Nanobody substitutions against an LLM class flavin-dependent oxidoreductase

The target is an LLM class flavin-dependent oxidoreductase from Actinomycetes: MTPGTVLDAVRAYREAFRPSEVLSEPYVLVSADVVVAADDETARRLASPYGRWVLSIRSGHGAIPFPSPDEAAAHRWTDQERELVADRVSTQFAGVPEAVAEKLGALRRATDADELLITTITHRHADRVRSYELLARAWEKQDW

The starting nanobody, numbered sequentially along its chain, is: EVQLVESGGGLVQAGGSLRLSCVASGIIVKLSLMAWYRQPPGNERDWVATIWGSLIKYADSVKGRFTVSRDNAKNTLYLQMNSLEPEDTATYYCWDLKSDIWGQGTLVTVSS

Predicted complex (target, then binder):
């Protein structure tokens, strides 16, 4: 379940929001799962286990630890499994910092979001930290 | 691998209507954040509308006149344009956020 889910979260928040004397409009939070690396090939590799990890969550056996790229590549996919995770995989962004920041800017504009919540998951913690660091530097250079 | 093909443009008199189509392959329109843009002659590309699931947003200049919709069975995005004005003359493009792929565009000319 979920995010297709970035859409679903935005919709649910807007529908539950009720204006008050303090806020006259809903606060729109949009989340995006990203992986940033110094080059596109590295980013794609670091992001590659995402579908396998989502599959573990949706298969009812509880989430596995986020696999390494090699571990994830060993999984033999059925068409049914691909369909089960397609919404999350199709909405993940991976790439070099400038490209991901540009897509997040486009996402913000297209959704009129008040806040973007950026999430990253990778097999190694150091890669996750580096992804946030690279993105933060590119984000600061953007004219929002 | 991702391909977007617009059609439905043409010459129409002011006040008229046109429906543009964007047939997609390599992506699933239902799951995608997609948008319509337009490029008036001699000008830069301007945003027109976005659709993403149930989220639909329009530029102020087209609100109330243009409607975005999709047909999931045909994997096709539509732009219904009503009450057209000469200022709507442009090449219209569909775009997919994730792939950053644009169609080749379809020309709409609105005569007075």
């Amino acid at each position: 379940m979920t995010p297709g889910t970035v859409l679903d979260a935005v919709r649910a928040y807007r529908e539950a929001f009720r204006p008050s004397e303090v806020l006259s409009e809903p606060y729109v939070l949009v989340s995006a799962d990203v992986v940033v690396a110094a080059d596109d090939e590295t980013a794609r590799r670091l992001a590659s286990p995402y579908g396998r990890w989502v599959l573990s969550i949706r298969s009812g056996h509880g989430a596995i630890p986020f696999p390494s790229p090699d571990e994830a590549a060993a999984h033999r996919w059925t068409d049914q499994e691909r369909e089960l995770v397609a919404d999350r995989v199709s909405t993940q962004f991976a790439g070099v910092p400038e490209a991901v920041a540009e897509k997040l800017g486009a996402l913000r504009r297209a959704t009129d979001a008040d806040e973007l919540l950026i999430t990253t998951i990778t097999h190694r913690h150091a890669d996750r930290v580096r992804s946030y660091e690279l993105l933060a530097r590119a984000w600061e250079k953007q004219d929002w | 691998e991702v391909q977007l093909v617009e059609s439905g443009g043409g010459l129409v008199q002011a006040g008229g209507s046109l429906r543009l189509s964007c047939v997609a392959s390599g992506i699933i329109v239902k799951l995608s954040l997609m948008a319509w843009y337009r490029q008036p002659p001699g000008n830069e590309r301007d945003w027109v509308a976005t659709i993403w699931g149930s989220l639909i947003k329009y530029a102020d200049s087209v609100k109330g006149r243009f409607t975005v919709s999709r047909d999931n069975a045909k994997n096709t995005l539509y732009l219904q344009m009503n009450s057209l004005e000469p200022e709507d003359t442009a090449t219209y493009y569909c775009w997919d956020l994730k792939s950053d792929i644009w169609g080749q565009g379809t020309l709409v000319t609105v005569s007075s």

Every structure here, and every gain, loss or unchanged result, is computed rather than measured.

Q: What does G53->L + L97->S + K98->P do to the starting template?

A: The predicted effect is strongly negative, and no reliable pose emerges. In the template, CDR2's G53 grazes target L7. In CDR3, L97 packs against target F93, A106 and L107, while K98 hydrogen-bonds to the backbone of target V89, S90 and Q92. Serine offers little nonpolar surface and proline donates no hydrogen bonds, so either could be responsible.

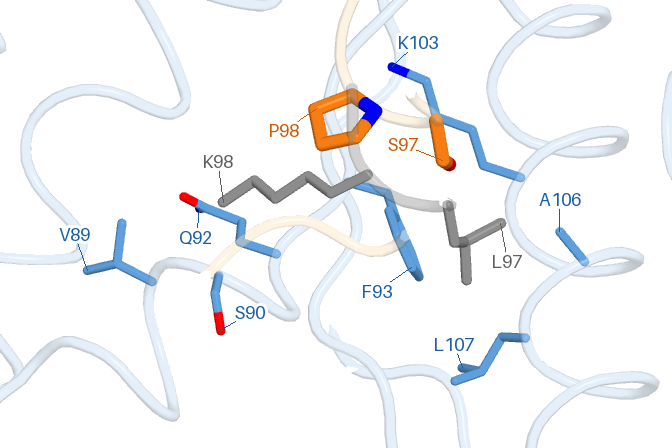
L97->S and K98->P, old side chains gray and new ones orange, with target residues including S90, F93 and L107 in blue. Only one of the repeated predictions is pictured each time, with dashes for its possible hydrogen bonds; the discussion ignores those that don't recur across predictions.

Q: How does L31->M + K57->R compare?

A: The predicted effect is neutral, so the template stays. The pose shifts, and CDR1 position 31 keeps target A86 but leaves D87. In CDR2, K57's salt bridge with target D112 gives way to R57's faint contact with V28 and T111, suggesting that the bridge is dispensable.

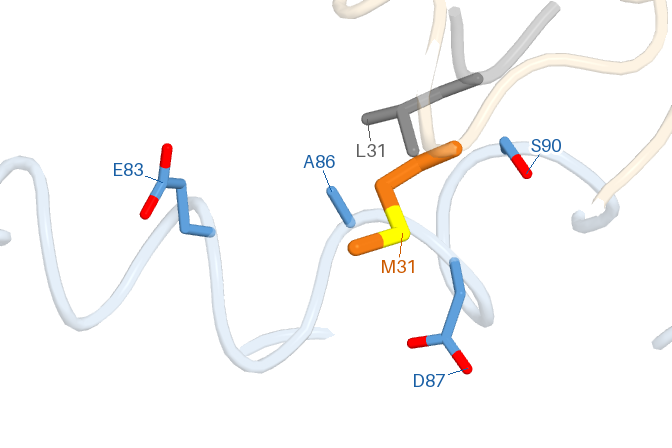
L31->M beside target A86 and D87.

Q: What happens with L97->A + K98->Y in CDR3?

A: A large negative effect is predicted, with no dependable pose. Alanine is probably too short for leucine's nonpolar patch, and tyrosine lacks the flexible amine that lysine offers the target backbone.

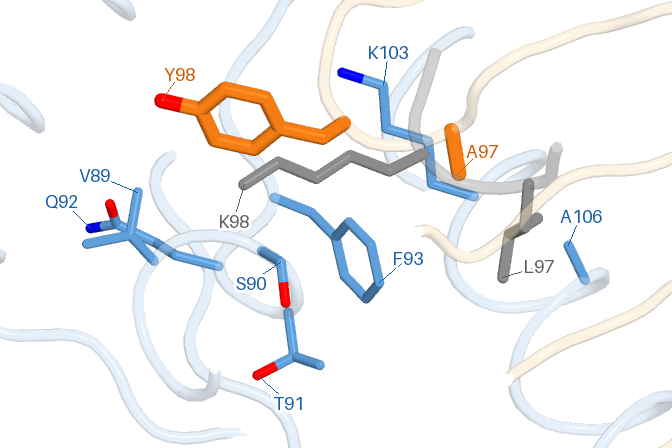
L97->A and K98->Y near target S90, F93 and A106.

Q: And L31->R + S54->D, in CDR1 and CDR2?

A: The prediction is negative. Originally, L31 rests on target A86 and D87, and S54 on target R11. The new charges look complementary to D87 and R11, but the pose becomes too uncertain to show any pairing.

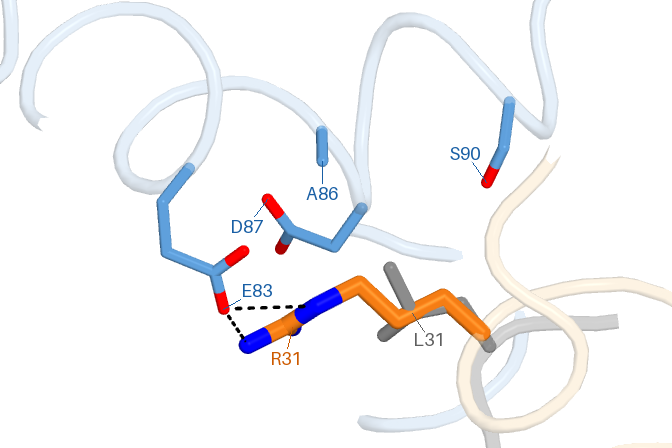
L31->R near target E83, A86 and D87.

Q: What comes of T50->A + L97->G?

A: The predicted effect is negative, and the binder cannot be placed with confidence. CDR2's T50 normally lies against target A110, next to L97's partners A106 and L107. Shrinking both side chains plausibly leaves this helix poorly covered.

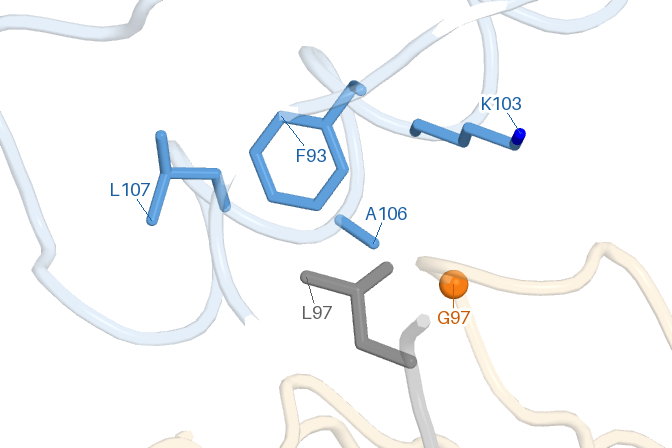
L97->G beside target F93, A106 and L107.

Q: How does T50->M + L97->E + K98->T fare?

A: It has a strongly negative predicted effect and no settled pose. Glutamate would bring charge to a nonpolar patch, methionine might crowd target A110, and threonine lacks lysine's reach. Their contributions cannot be separated.

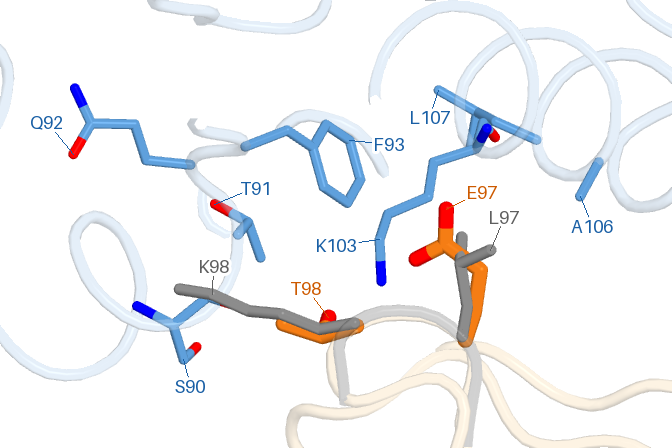
L97->E and K98->T, laid onto the template's pose near target S90, F93 and L107.

Q: What does L31->M + K57->R + L97->Y bring?

A: The predicted effect is positive, and this becomes the template. Because the first two substitutions were neutral together in round 2, the gain points to Y97. It keeps target A106 and L107, trades F93 for T91 and K103, and adds a hydrogen bond to K103's backbone. Tyrosine's broad ring and polar tip appear to suit this mixed surface.

As the pose shifts, M31 reaches target R82 and E83, and R57 settles on V28. Binder K30 gains a salt bridge with target E83, and framework W47 engages target A110.

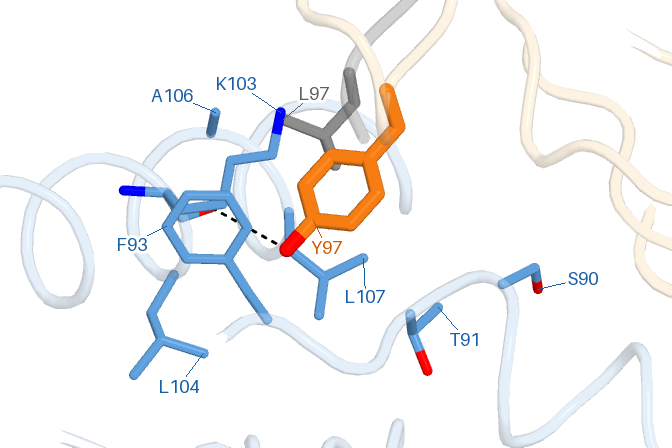
L97->Y among target T91, K103, A106 and L107.

Q: What follows from Y97->R + D100->S in CDR3?

A: The prediction turns sharply negative, leaving no trustworthy pose. Arginine replaces the ring with a positive charge near target K103, while serine removes a negative charge that brushes that same lysine. Both changes could be electrostatically unfavorable.

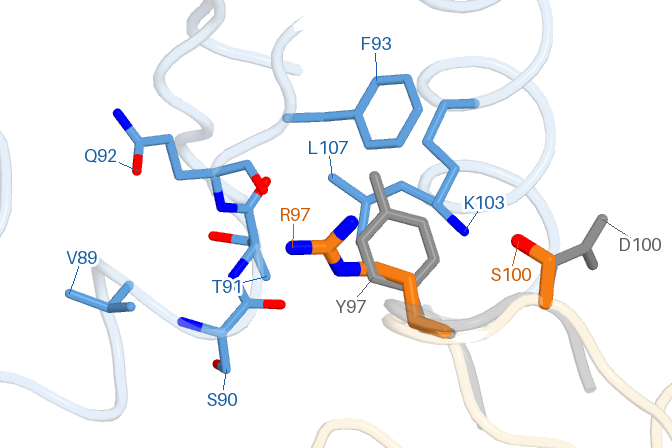
Y97->R and D100->S, laid onto the template's pose near target T91, K103 and L107.

Q: What is the effect of L33->I + R57->K?

A: It is predicted to be strongly negative, with the pose unresolved. In the template, CDR1's L33 only skims target S90, T91, L107 and T111, and R57 packs against target V28. These modest contacts do not explain the loss, especially since the starting design accommodates K57.

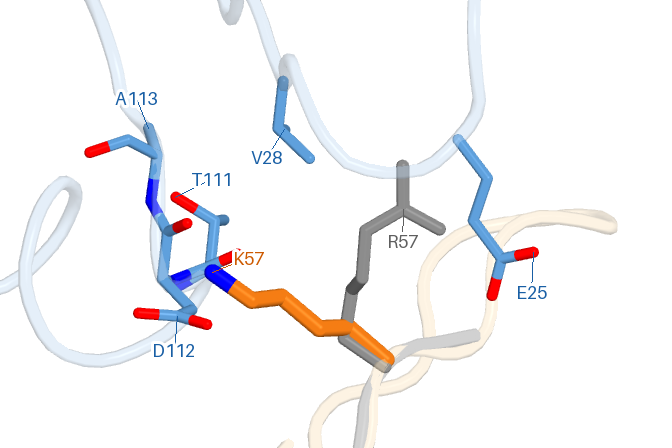
R57->K, laid onto the template's pose near target V28, T111 and D112.

Q: Where does M31->E + Y97->L lead?

A: The predicted effect is large and negative. L97 returns to target F93 and gives up T91 and tyrosine's extra hydrogen bond. E31 gains a backbone hydrogen bond to target S90, but leaves R82 and E83 and sits near the like-charged D87. This variant differs from round 2 only at position 31, so repulsion there probably deepens the loss.

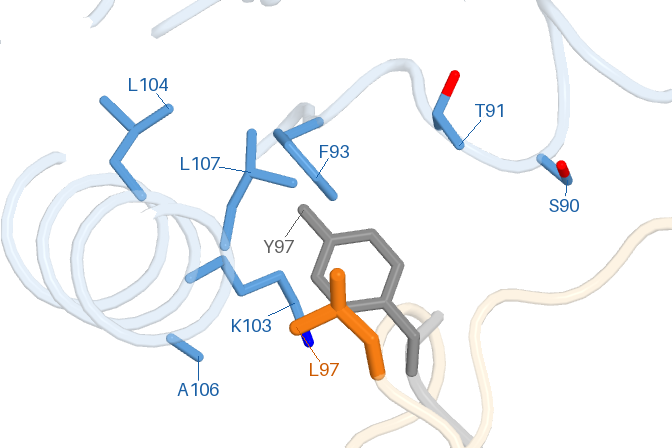
Y97->L among target T91, F93, K103 and L107.

Q: What about M34->L + L55->N, in CDR1 and CDR2?

A: A large positive effect is predicted, making this the new template. Position 34 has no lasting target contact before or after, and position 55 loses its packing on target T111. Binder W52 picks up T111 but drops a hydrogen bond to target S90, while M31 exchanges target E83 for V89. The loops may be seated better, though the contacts do not clearly account for so large a gain.

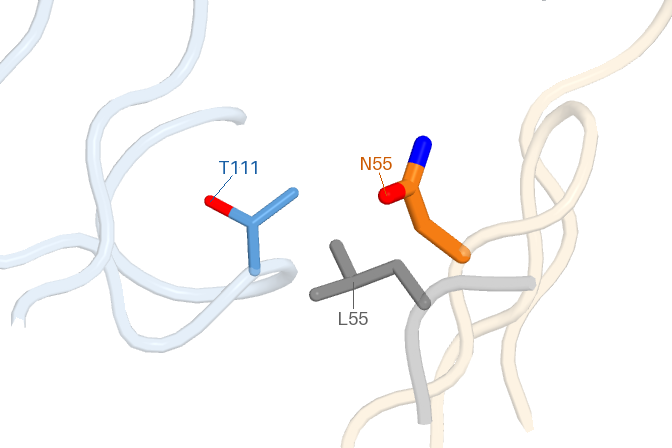
L55->N near target T111.

Q: How does K30->S + I56->R, in the same two loops, turn out?

A: The predicted effect is positive, and both substitutions join the template. K30's salt bridges with target D79 and E83 disappear, and S30 merely brushes target A86. Position 56 makes no persistent contact as either residue. The contacts leave the gain unexplained, but those bridges appear unnecessary.

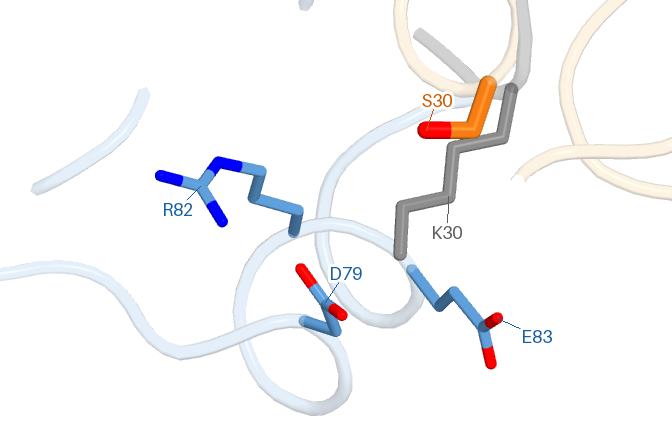
K30->S near target D79, R82 and E83.

Q: What does S30->I + L33->I + Y97->F change?

A: Its predicted effect is heavily negative. I30 reaches target E83, and I33 adds target T91 to its contact with S90. F97 moves from target T91 toward F93 and A106 and loses one hydrogen bond to K103's backbone. The missing hydroxyl is a plausible cause, although I33 also appears in the unfavorable round 9.

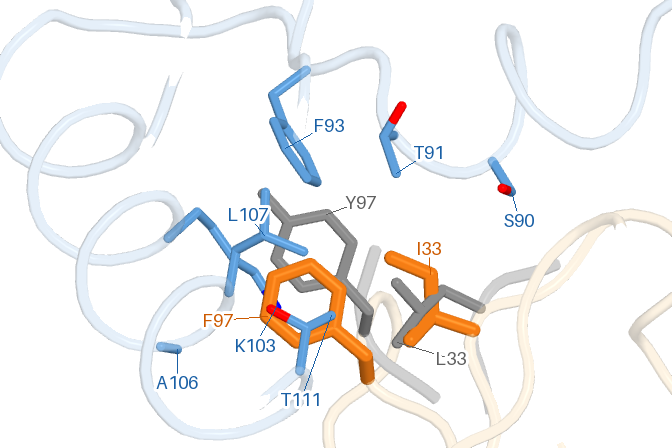
Y97->F and L33->I among target S90, T91, F93 and K103.

Q: What results from L33->F + N55->I?

A: The prediction is negative. F33 spreads from target S90 onto T91, L107, A110 and T111, while position 55 loses a faint contact with target D87. Binder W47 and R57 gain contacts with target T111, but T50 stops packing on A110. The ring may disturb its neighbors, or a nonpolar residue at 55 may undo part of round 11's gain.

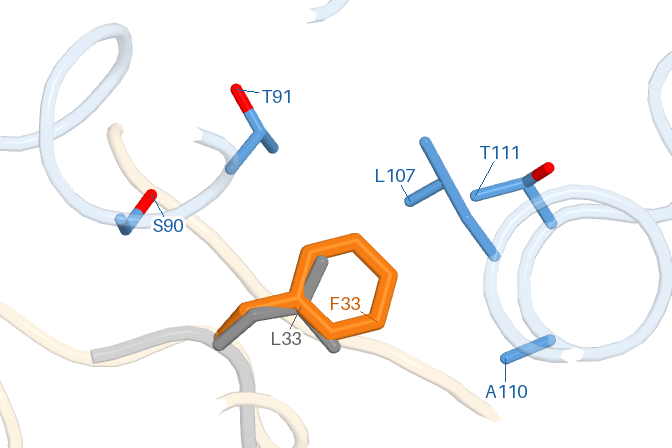
L33->F beside target S90, T91, L107, A110 and T111.

Q: How does I28->L + Y97->H + D100->N perform?

A: A strongly negative effect is predicted. Position 28, in CDR1, and position 100 lose light contacts with target R82 and K103, respectively. H97 still hydrogen-bonds to target K103's backbone, but its own backbone bond is gone, and it leaves T91 for F93. Binder K98 also stops packing on target S90. A ring with a polar group may be insufficient without tyrosine's reach, though histidine is not tested alone.

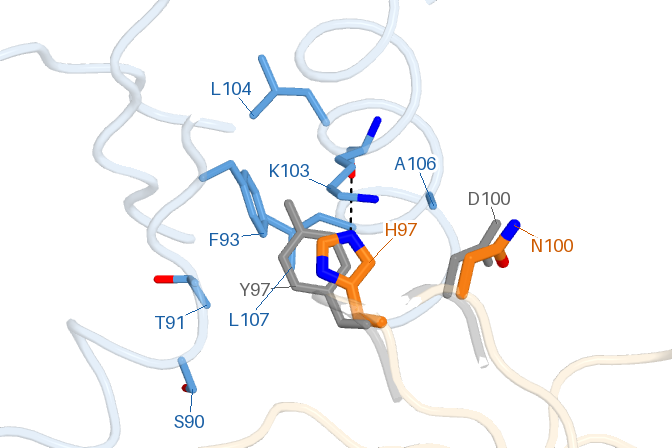
Y97->H and D100->N near target T91, F93, K103 and L107.

Q: What does L33->H + W52->H do?

A: The predicted effect is strongly negative, and no convincing pose remains. In the template, L33 rests on target S90, and CDR2's W52 spans target V30, D87, T91 and T111. Smaller, more polar histidine probably cannot replace tryptophan's broad surface, and H33 may add to the cost.

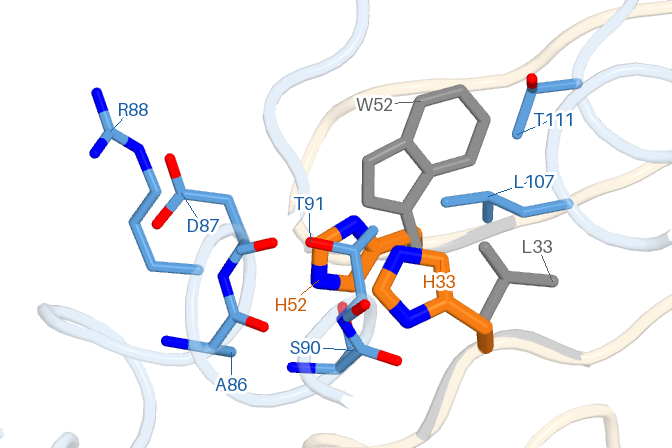
L33->H and W52->H, laid onto the template's pose near target D87, S90, T91 and T111.

The best design overall comes from round 12 and carries K30->S + L31->M + M34->L + L55->N + I56->R + K57->R + L97->Y. It is predicted to be far better than the start, with a confidently modelled interface.

Its sequence is: EVQLVESGGGLVQAGGSLRLSCVASGIIVSMSLLAWYRQPPGNERDWVATIWGSNRRYADSVKGRFTVSRDNAKNTLYLQMNSLEPEDTATYYCWDYKSDIWGQGTLVTVSS

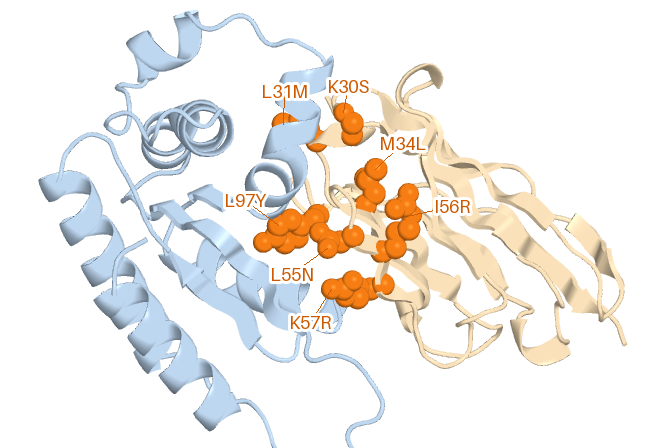
The final complex, target pale blue and binder pale orange, with side chains that differ from the start as orange spheres.

Q: What does this target want from a binder?

A: The predictions most clearly favor tyrosine at 97, packing against target T91, K103 and L107 and hydrogen-bonding to K103's backbone. Beside it, long, flexible K98 reaches target V89 and S90. Large aromatic W52 covers target V30, D87, T91 and T111, while binder W47, T50 and W95 gather around target A110, the first two hydrogen-bonding to its backbone. Uncharged M31 lies on target R82, A86 and V89, medium-sized L33 on S90, and R57 on V28 and T111. Away from the main contacts, L34 with N55 and S30 with R56 are favored as pairs.

The predictions argue against small or charged residues at 97, charge at 31, and replacing L33, W52 or K98, though most of this evidence comes from combined substitutions. Extra contacts or salt bridges do not by themselves ensure better predicted binding.